# A minibinder against ribosome-binding factor A

The starting design is a 65-residue minibinder that lays its first and third helices against a helix of bacterial ribosome-binding factor A, while its N-terminal end reaches the target's strands.

Target: MSDNIKLLRTQSILKEIIPEALSQLNDPLLRGLCVVDVECKRGKYDAFIYLDKMGLSELEQAEILNKLKKVNGYLQSYCREAEGWFRAPKFHFKFDDTLERQNQMDALFDKISKELKKDD

Starting design: SRNEKNLAIVARNARILYAHLKKMKKKPAVKARAYKFLDEELAAEEPDMDAYFDELESIKKEILA

Binder Ile16, Leu17, His20, Phe53, Leu56, Lys60, Ile63 and Leu64 cover a largely nonpolar stripe that includes the target's Met105, Leu108, Phe109 and Ile112. Salt bridges surround it. All structures and binding outcomes here come from a prediction model, and none are measured. Each design is compared with its parent, the best design up to that point.

## The strand contact and the salt bridges

The first mutation is Arg2Phe. Binder Arg2 forms salt bridges with the target's Asp37 and Asp96 and rests against Tyr50. Introducing Arg2Phe decreases predicted affinity, and the model cannot place the binder reliably. A likely cause is that nothing else in this parent pairs with those aspartates.

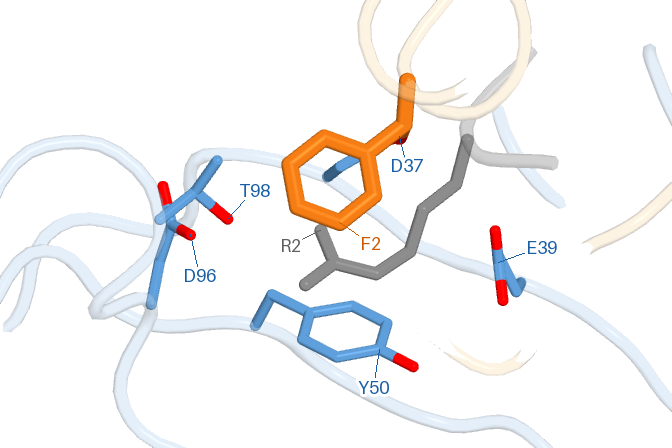
Arg2Phe near target Asp37, Tyr50 and Asp96, with the old side chain gray, the new one orange and target residues blue. Each close-up shows one of several predicted models, with close polar atoms joined by dashes; some don't hold up in repeat predictions, and the text doesn't count them.

Arg2Tyr replaces the same salt-bridging arginine with a ring bearing a hydroxyl. Here is the call: predicted binding is down. The placement is again uncertain, and a hydroxyl probably cannot substitute for the missing charge.

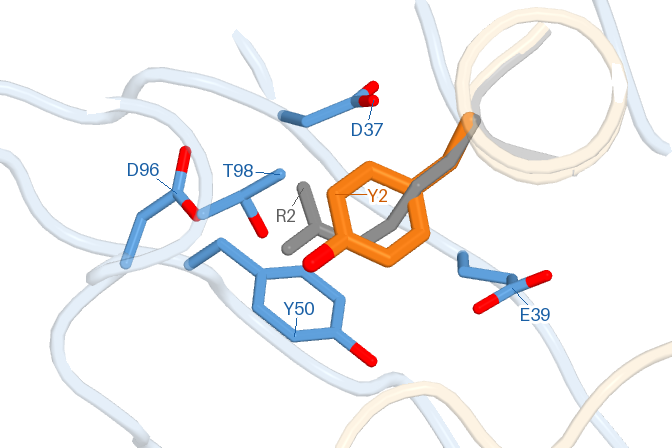
Arg2Tyr overlaid on the parent's pose, near target Asp37, Tyr50 and Asp96.

On helix 3, Glu57Asp shortens a side chain that pairs with target Arg101 and lies against Met105. The model expects binding to fall. No dependable pose emerges, but aspartate may be too short to reach Arg101 comfortably.

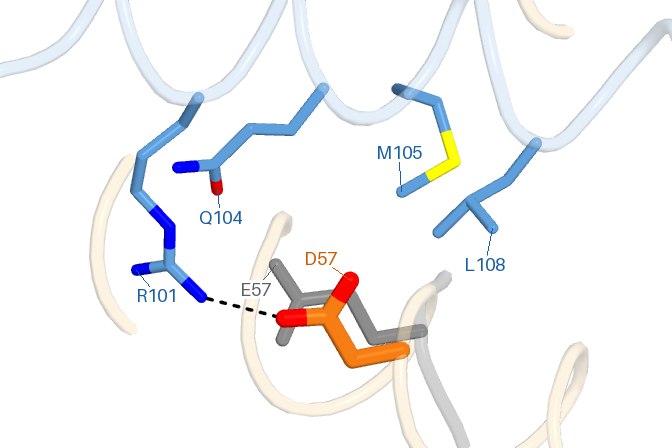
Glu57Asp beside target Arg101, Met105 and Leu108.

Glu57Arg reverses the charge of that same partner of Arg101. Against the parent, this variant loses on predicted affinity. Its docking is unclear too, plausibly because two arginines now face each other.

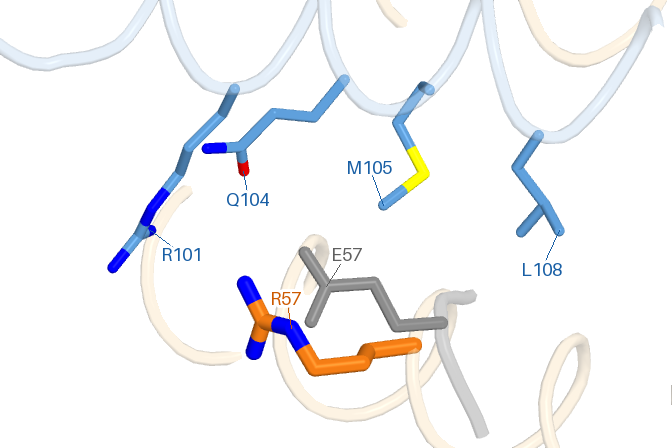
Glu57Arg beside target Arg101, Met105 and Leu108.

The next design combines Arg2Val, Lys26Ile and Asp50Glu. Alongside Arg2's bridges, binder Lys26 pairs with target Asp119, and binder Asp50 with Lys94 and Arg101. What this variant does to predicted binding is reduce it sharply, leaving no trustworthy pose. Disturbing several charged anchors at once may be too much, though the blame cannot be divided.

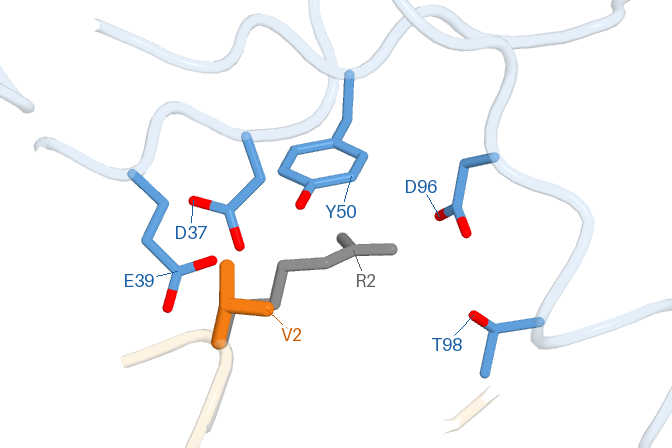
Arg2Val overlaid on the parent's pose, near target Asp37, Tyr50 and Asp96.

## Helix 3 and the nonpolar stripe

Lys60Leu changes a lysine that lies across target Met105, Leu108, Phe109 and Ile112 and hydrogen-bonds to the Met105 backbone. What it does, basically, is boost predicted binding by a large margin, making this the new parent.

Leu60 nestles against Leu108, Phe109 and Ile112. Binder Phe53 gains contact with Met105 and a backbone hydrogen bond to Arg101, and binder Lys61 reaches Leu108. Some peripheral contacts go, including the Lys26 salt bridge. Leucine probably suits this greasy patch because it covers it without the cost of pulling a charge out of water.

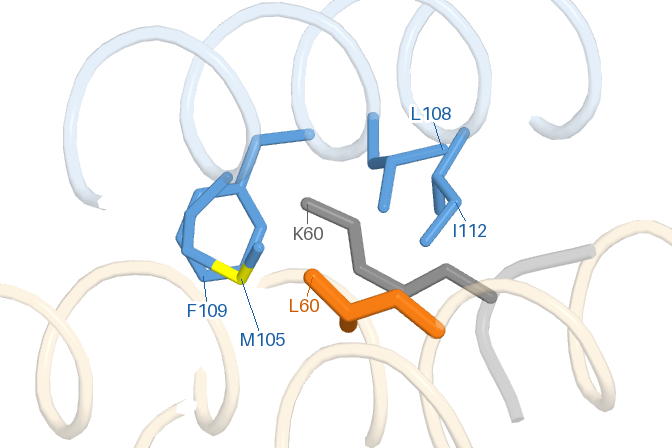
Lys60Leu among target Met105, Leu108, Phe109 and Ile112.

Asp54Pro, Leu60Arg and Leu64Ile come together. Binder Asp54 bridges to target Arg101, Leu60 sits on the stripe, and Leu64 touches Lys111 and Ile112. Introducing these mutations greatly decreases predicted affinity, and the model settles on no clear arrangement. A proline within the helix and a charge back on the stripe are both suspects.

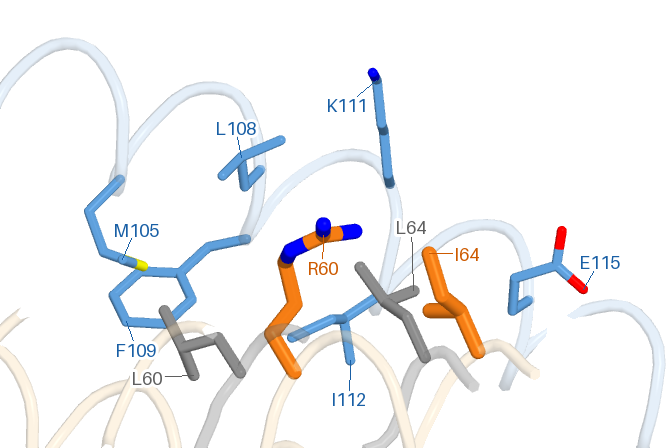
Leu60Arg and Leu64Ile near target Leu108, Phe109, Lys111 and Ile112.

Leu60Trp puts a much larger side chain where leucine meets target Leu108, Phe109 and Ile112. The call: predicted binding is down. Trp60 keeps only Ile112, and the contacts Phe53 and Lys61 had gained disappear, although the Lys26 bridge returns. The ring seems too bulky to let helix 3 sit closely.

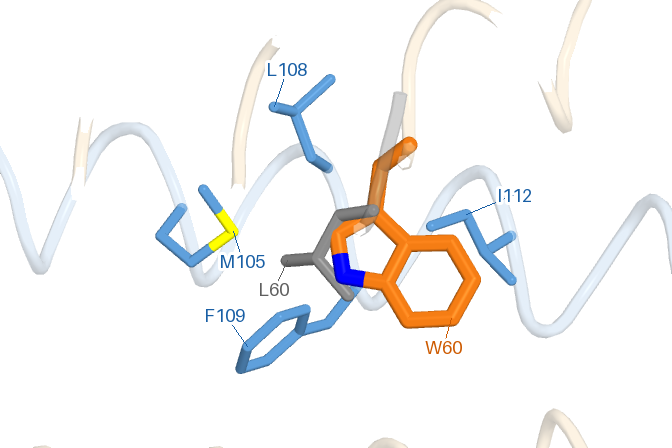
Leu60Trp among target Met105, Leu108, Phe109 and Ile112.

Arg2Tyr now joins Phe53Gln and Leu56Asp. Arg2 still bridges the target's aspartates, binder Phe53 lies over Arg101, Gln102 and Met105, and binder Leu56 also touches Met105. For this trio, the model expects binding to fall steeply, and it offers no firm pose. Arg2Tyr was already unfavorable alone, and polar groups around Met105 probably add to the cost.

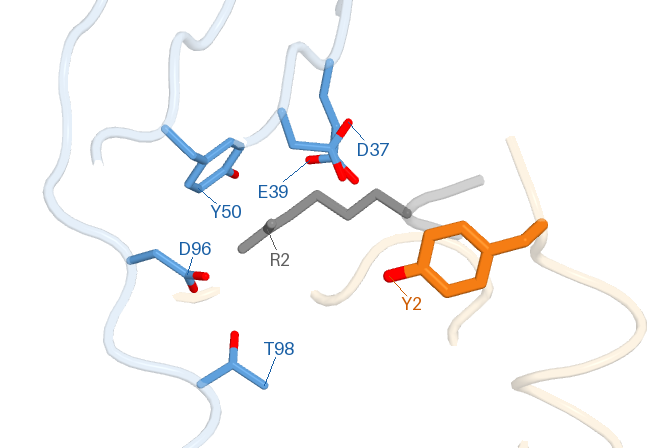
Arg2Tyr overlaid on the parent's pose, near target Asp37, Glu39, Tyr50 and Asp96.

## Helix 1 and the loop before helix 3

Ile16Lys changes a residue that leans on target Phe109. Against the parent, this variant roughly ties on predicted affinity and is not kept. Lys16 still touches Phe109 and adds a salt bridge to Asp106, while binder His20 gains a hydrogen bond to Ser113. An exposed salt bridge may only repay the cost of replacing a nonpolar residue.

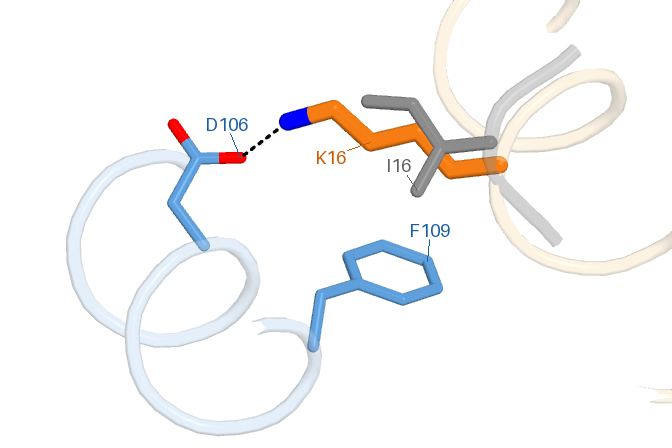
Ile16Lys beside target Asp106 and Phe109.

The next design carries Arg2Phe, His20Lys and Glu46Lys. Arg2 bridges to target Asp37 and Asp96, binder His20 touches Ile112, Ser113 and Leu116, and binder Glu46 has no lasting contact. What this variant does to predicted binding is improve it greatly, and all three mutations pass into the new parent.

Lys46 forms salt bridges with target Asp37 and Glu39, hydrogen-bonds to the Val38 backbone and touches Leu8. Nearby, binder Asp48 now pairs with Lys41. Phe2 lies against Val36, Asp37 and Asp96, while Lys20 stretches over Phe109, Ile112 and Leu116 and hydrogen-bonds to Ser113. Arg2Phe was unfavorable alone, so context matters: perhaps Lys46 takes over the job of pairing with the acidic strand. Still, no single mutation can claim the gain.

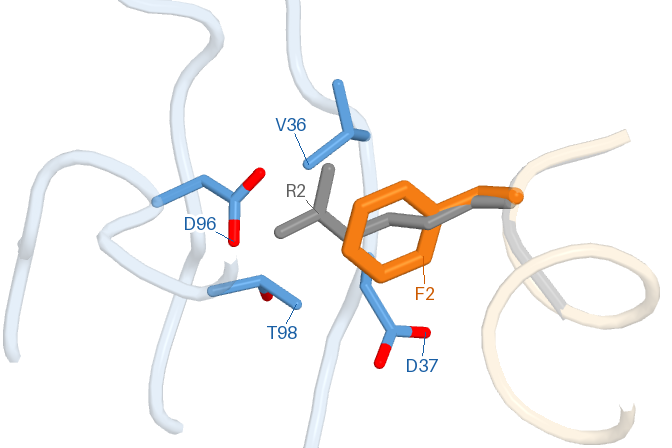
Arg2Phe near target Val36, Asp37 and Asp96, with the old binder overlaid on the new pose.

Glu45Lys, Lys46Arg and Asp48Gln all alter the binder's loop. Glu45 only grazes target Leu8, Lys46 grips the acidic strand, and Asp48 pairs with Lys41. What they do, basically, is reduce predicted binding. Lys45 finds no stable partner, Arg46 keeps only the Asp37 bridge, and Gln48 touches Glu39 but loses the Lys41 bridge. The thinner network suggests that extra positive charge alone is not enough.

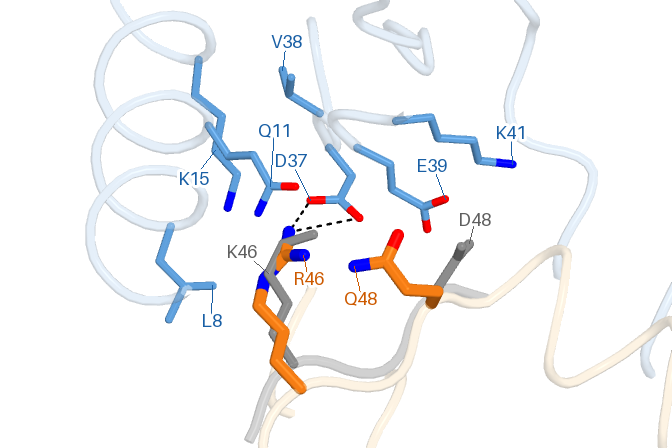
Lys46Arg and Asp48Gln near target Asp37, Val38, Glu39 and Lys41.

Ala43Lys changes a helix 2 residue with no persistent target contact. Introducing it leaves predicted affinity about unchanged, and the parent stays. The lysine finds no partner either, which probably explains the tie.

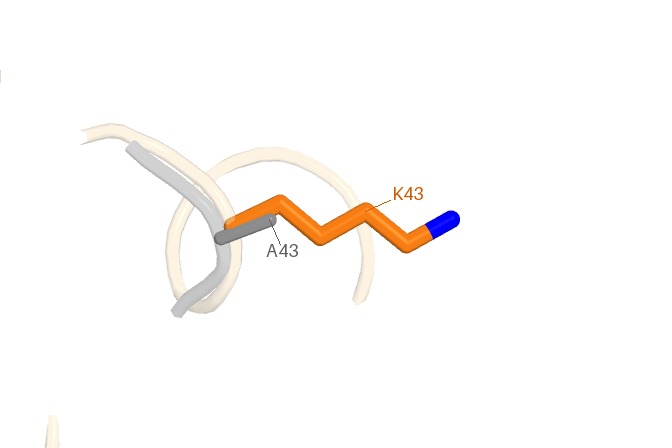
Ala43Lys, with no target residue close enough to be drawn.

## Across both helices and the loop

Asn13Glu, Lys25Glu and Phe53Leu make up the next design. Binder Asn13 hydrogen-bonds to target Gln102 and touches Phe109, Lys25 has no regular contact, and Phe53 spans Thr98, Arg101, Gln102 and Met105. Here is the call: predicted binding is far down. Without a reliable pose the cause is uncertain, but both the smaller side chain at 53 and a new acid near target Asp106 could contribute.

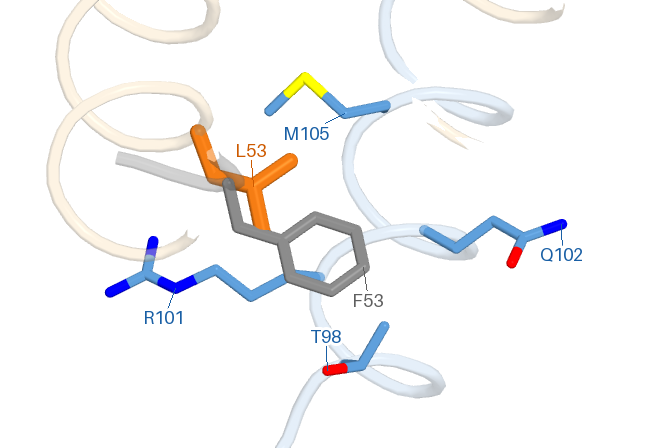
Phe53Leu beside target Thr98, Arg101, Gln102 and Met105.

Phe53Ile, Leu56Phe and Leu64Phe reshuffle helix 3's nonpolar side chains, which cover the target from Thr98 through Met105 to Lys111 and Ile112. For this combination, the model expects binding to fall a long way, and it cannot dock the binder with any certainty. All three positions stay hydrophobic, so shape presumably matters too.

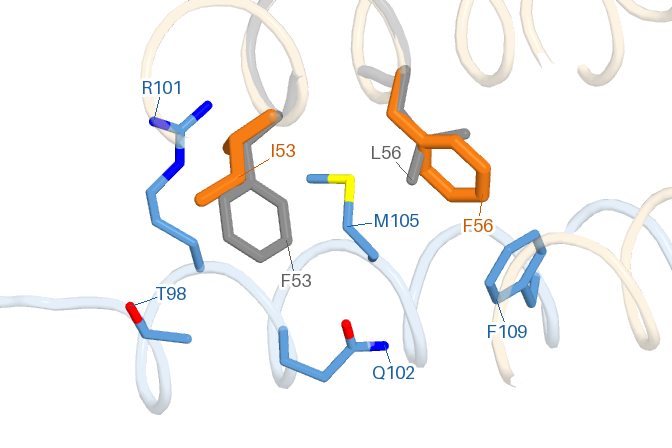
Phe53Ile and Leu56Phe overlaid on the parent's pose, near target Arg101, Gln102, Met105 and Phe109.

Pro47Asp changes a loop residue that just brushes target Glu39. Against the parent, this variant loses heavily on predicted affinity. Asp47 puts negative charge near Glu39, and binder Lys46 loses Leu8, Phe2 loses Asp96 and Lys20 loses Phe109. Repulsion is a likely cause, and removing proline may also loosen the loop.

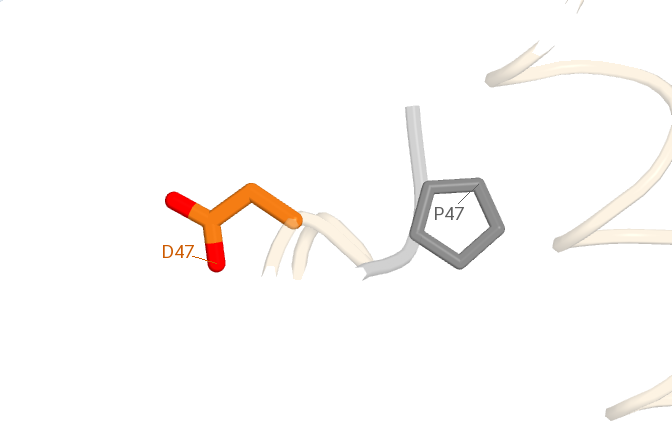
Pro47Asp, with no target residue close enough to be drawn.

Next come Glu57Ala, Leu60Ala and Leu64Tyr. Binder Glu57 pairs with target Arg101, Leu60 covers Leu108, Phe109 and Ile112, and Leu64 touches Lys111 and Ile112. What this variant does to predicted binding is essentially nothing, so the parent stays. Ala57 gives up the salt bridge and Ala60 keeps only Leu108, but Tyr64 spreads over Leu108, Lys111, Ile112 and Glu115. Its broader coverage may offset the losses, and Glu57 and Leu60 are evidently replaceable in this setting.

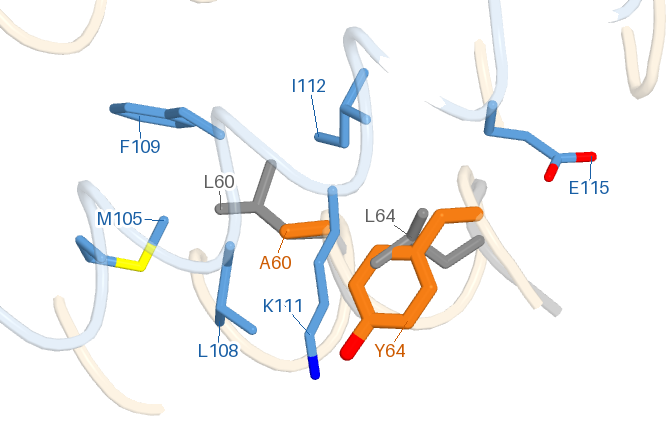
Leu64Tyr and Leu60Ala near target Leu108, Phe109, Lys111, Ile112 and Glu115.

Lys20Tyr, Lys46Tyr and Asp50Val each remove a charge. Binder Lys20 lies along the stripe and bonds to Ser113, Lys46 holds Asp37 and Glu39, and Asp50 bonds to target Tyr50 and Lys94. What they do, basically, is cut predicted binding sharply. Tyr20 still covers the same residues, but Tyr46 lets go, Val50 only skims Arg101, and Phe2 trades its contacts for Leu8. The damage therefore seems concentrated at the target's strands.

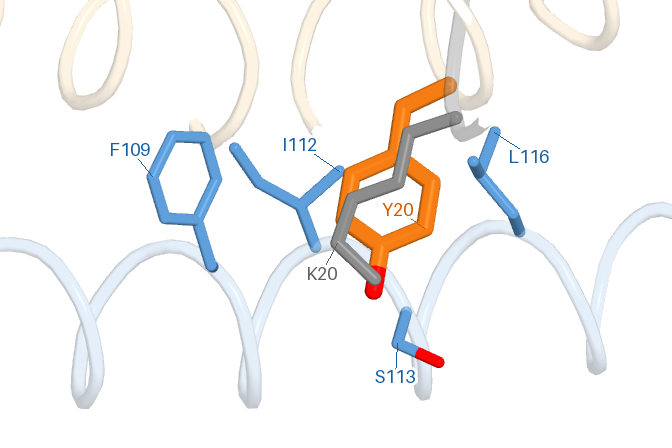
Lys20Tyr among target Phe109, Ile112, Ser113 and Leu116.

Another design combines Asn13Glu, Lys23Arg and Lys46Tyr. Binder Asn13 bonds to target Gln102, Lys23 lightly touches Leu116, and Lys46 anchors the loop at Asp37 and Glu39. Introducing these mutations greatly decreases predicted affinity. Arg23 gains a salt bridge to Asp120, but Glu13 sits near the like-charged Asp106 and Tyr46 merely grazes Asn4 and Glu39. Repulsion and the lost anchor probably outweigh the new bridge.

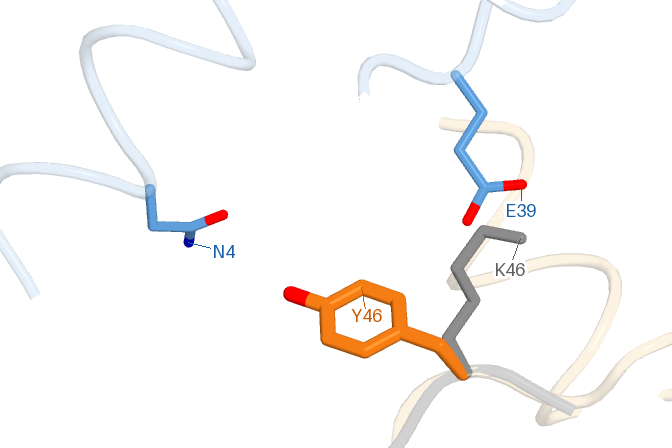
Lys46Tyr near target Asn4 and Glu39, with the old binder overlaid on the new pose.

## The whole interface

The best design carries Arg2Phe, His20Lys, Glu46Lys and Lys60Leu. It is predicted to bind far better than the start, with a confidently modelled interface.

Final design: SFNEKNLAIVARNARILYAKLKKMKKKPAVKARAYKFLDEELAAEKPDMDAYFDELESILKEILA

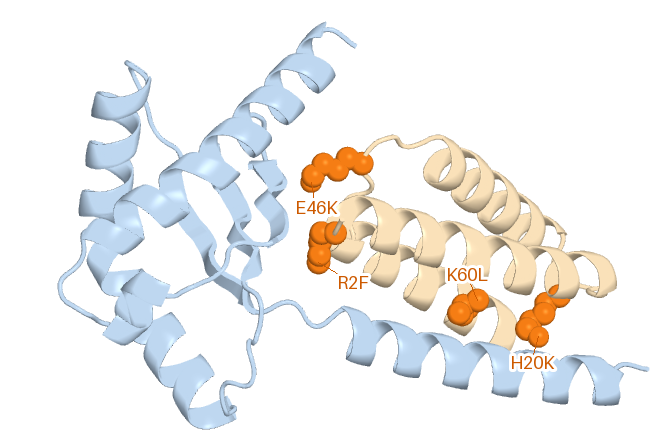
The final complex, with the target pale blue, the binder pale orange and the side chains that differ from the start as orange spheres.

The predictions favor close nonpolar coverage of the target's Met105, Leu108, Phe109 and Ile112, supplied by binder Ile16, Leu17, Phe53, Leu56, Leu60, Ile63 and Leu64. At 60, leucine does better than lysine or tryptophan. Every design replacing Phe53 fares much worse, though always with other mutations present. At the stripe's edge, lysine fits at 20, offering a long carbon chain and a hydrogen bond to Ser113.

Around that core, the model favors matched charges. Binder Lys46 meets the target's Asp37 and Glu39, Asp48 meets Lys41, Asp50 meets Lys94, Asp54 and Glu57 meet Arg101, and Arg12 meets Asp106. Phenylalanine at 2 is favored only in the company of Lys20 and Lys46. The predictions argue against leaving the acidic strand without a positive partner, placing an acid at 47 or probably at 13, and putting aspartate or arginine at 57.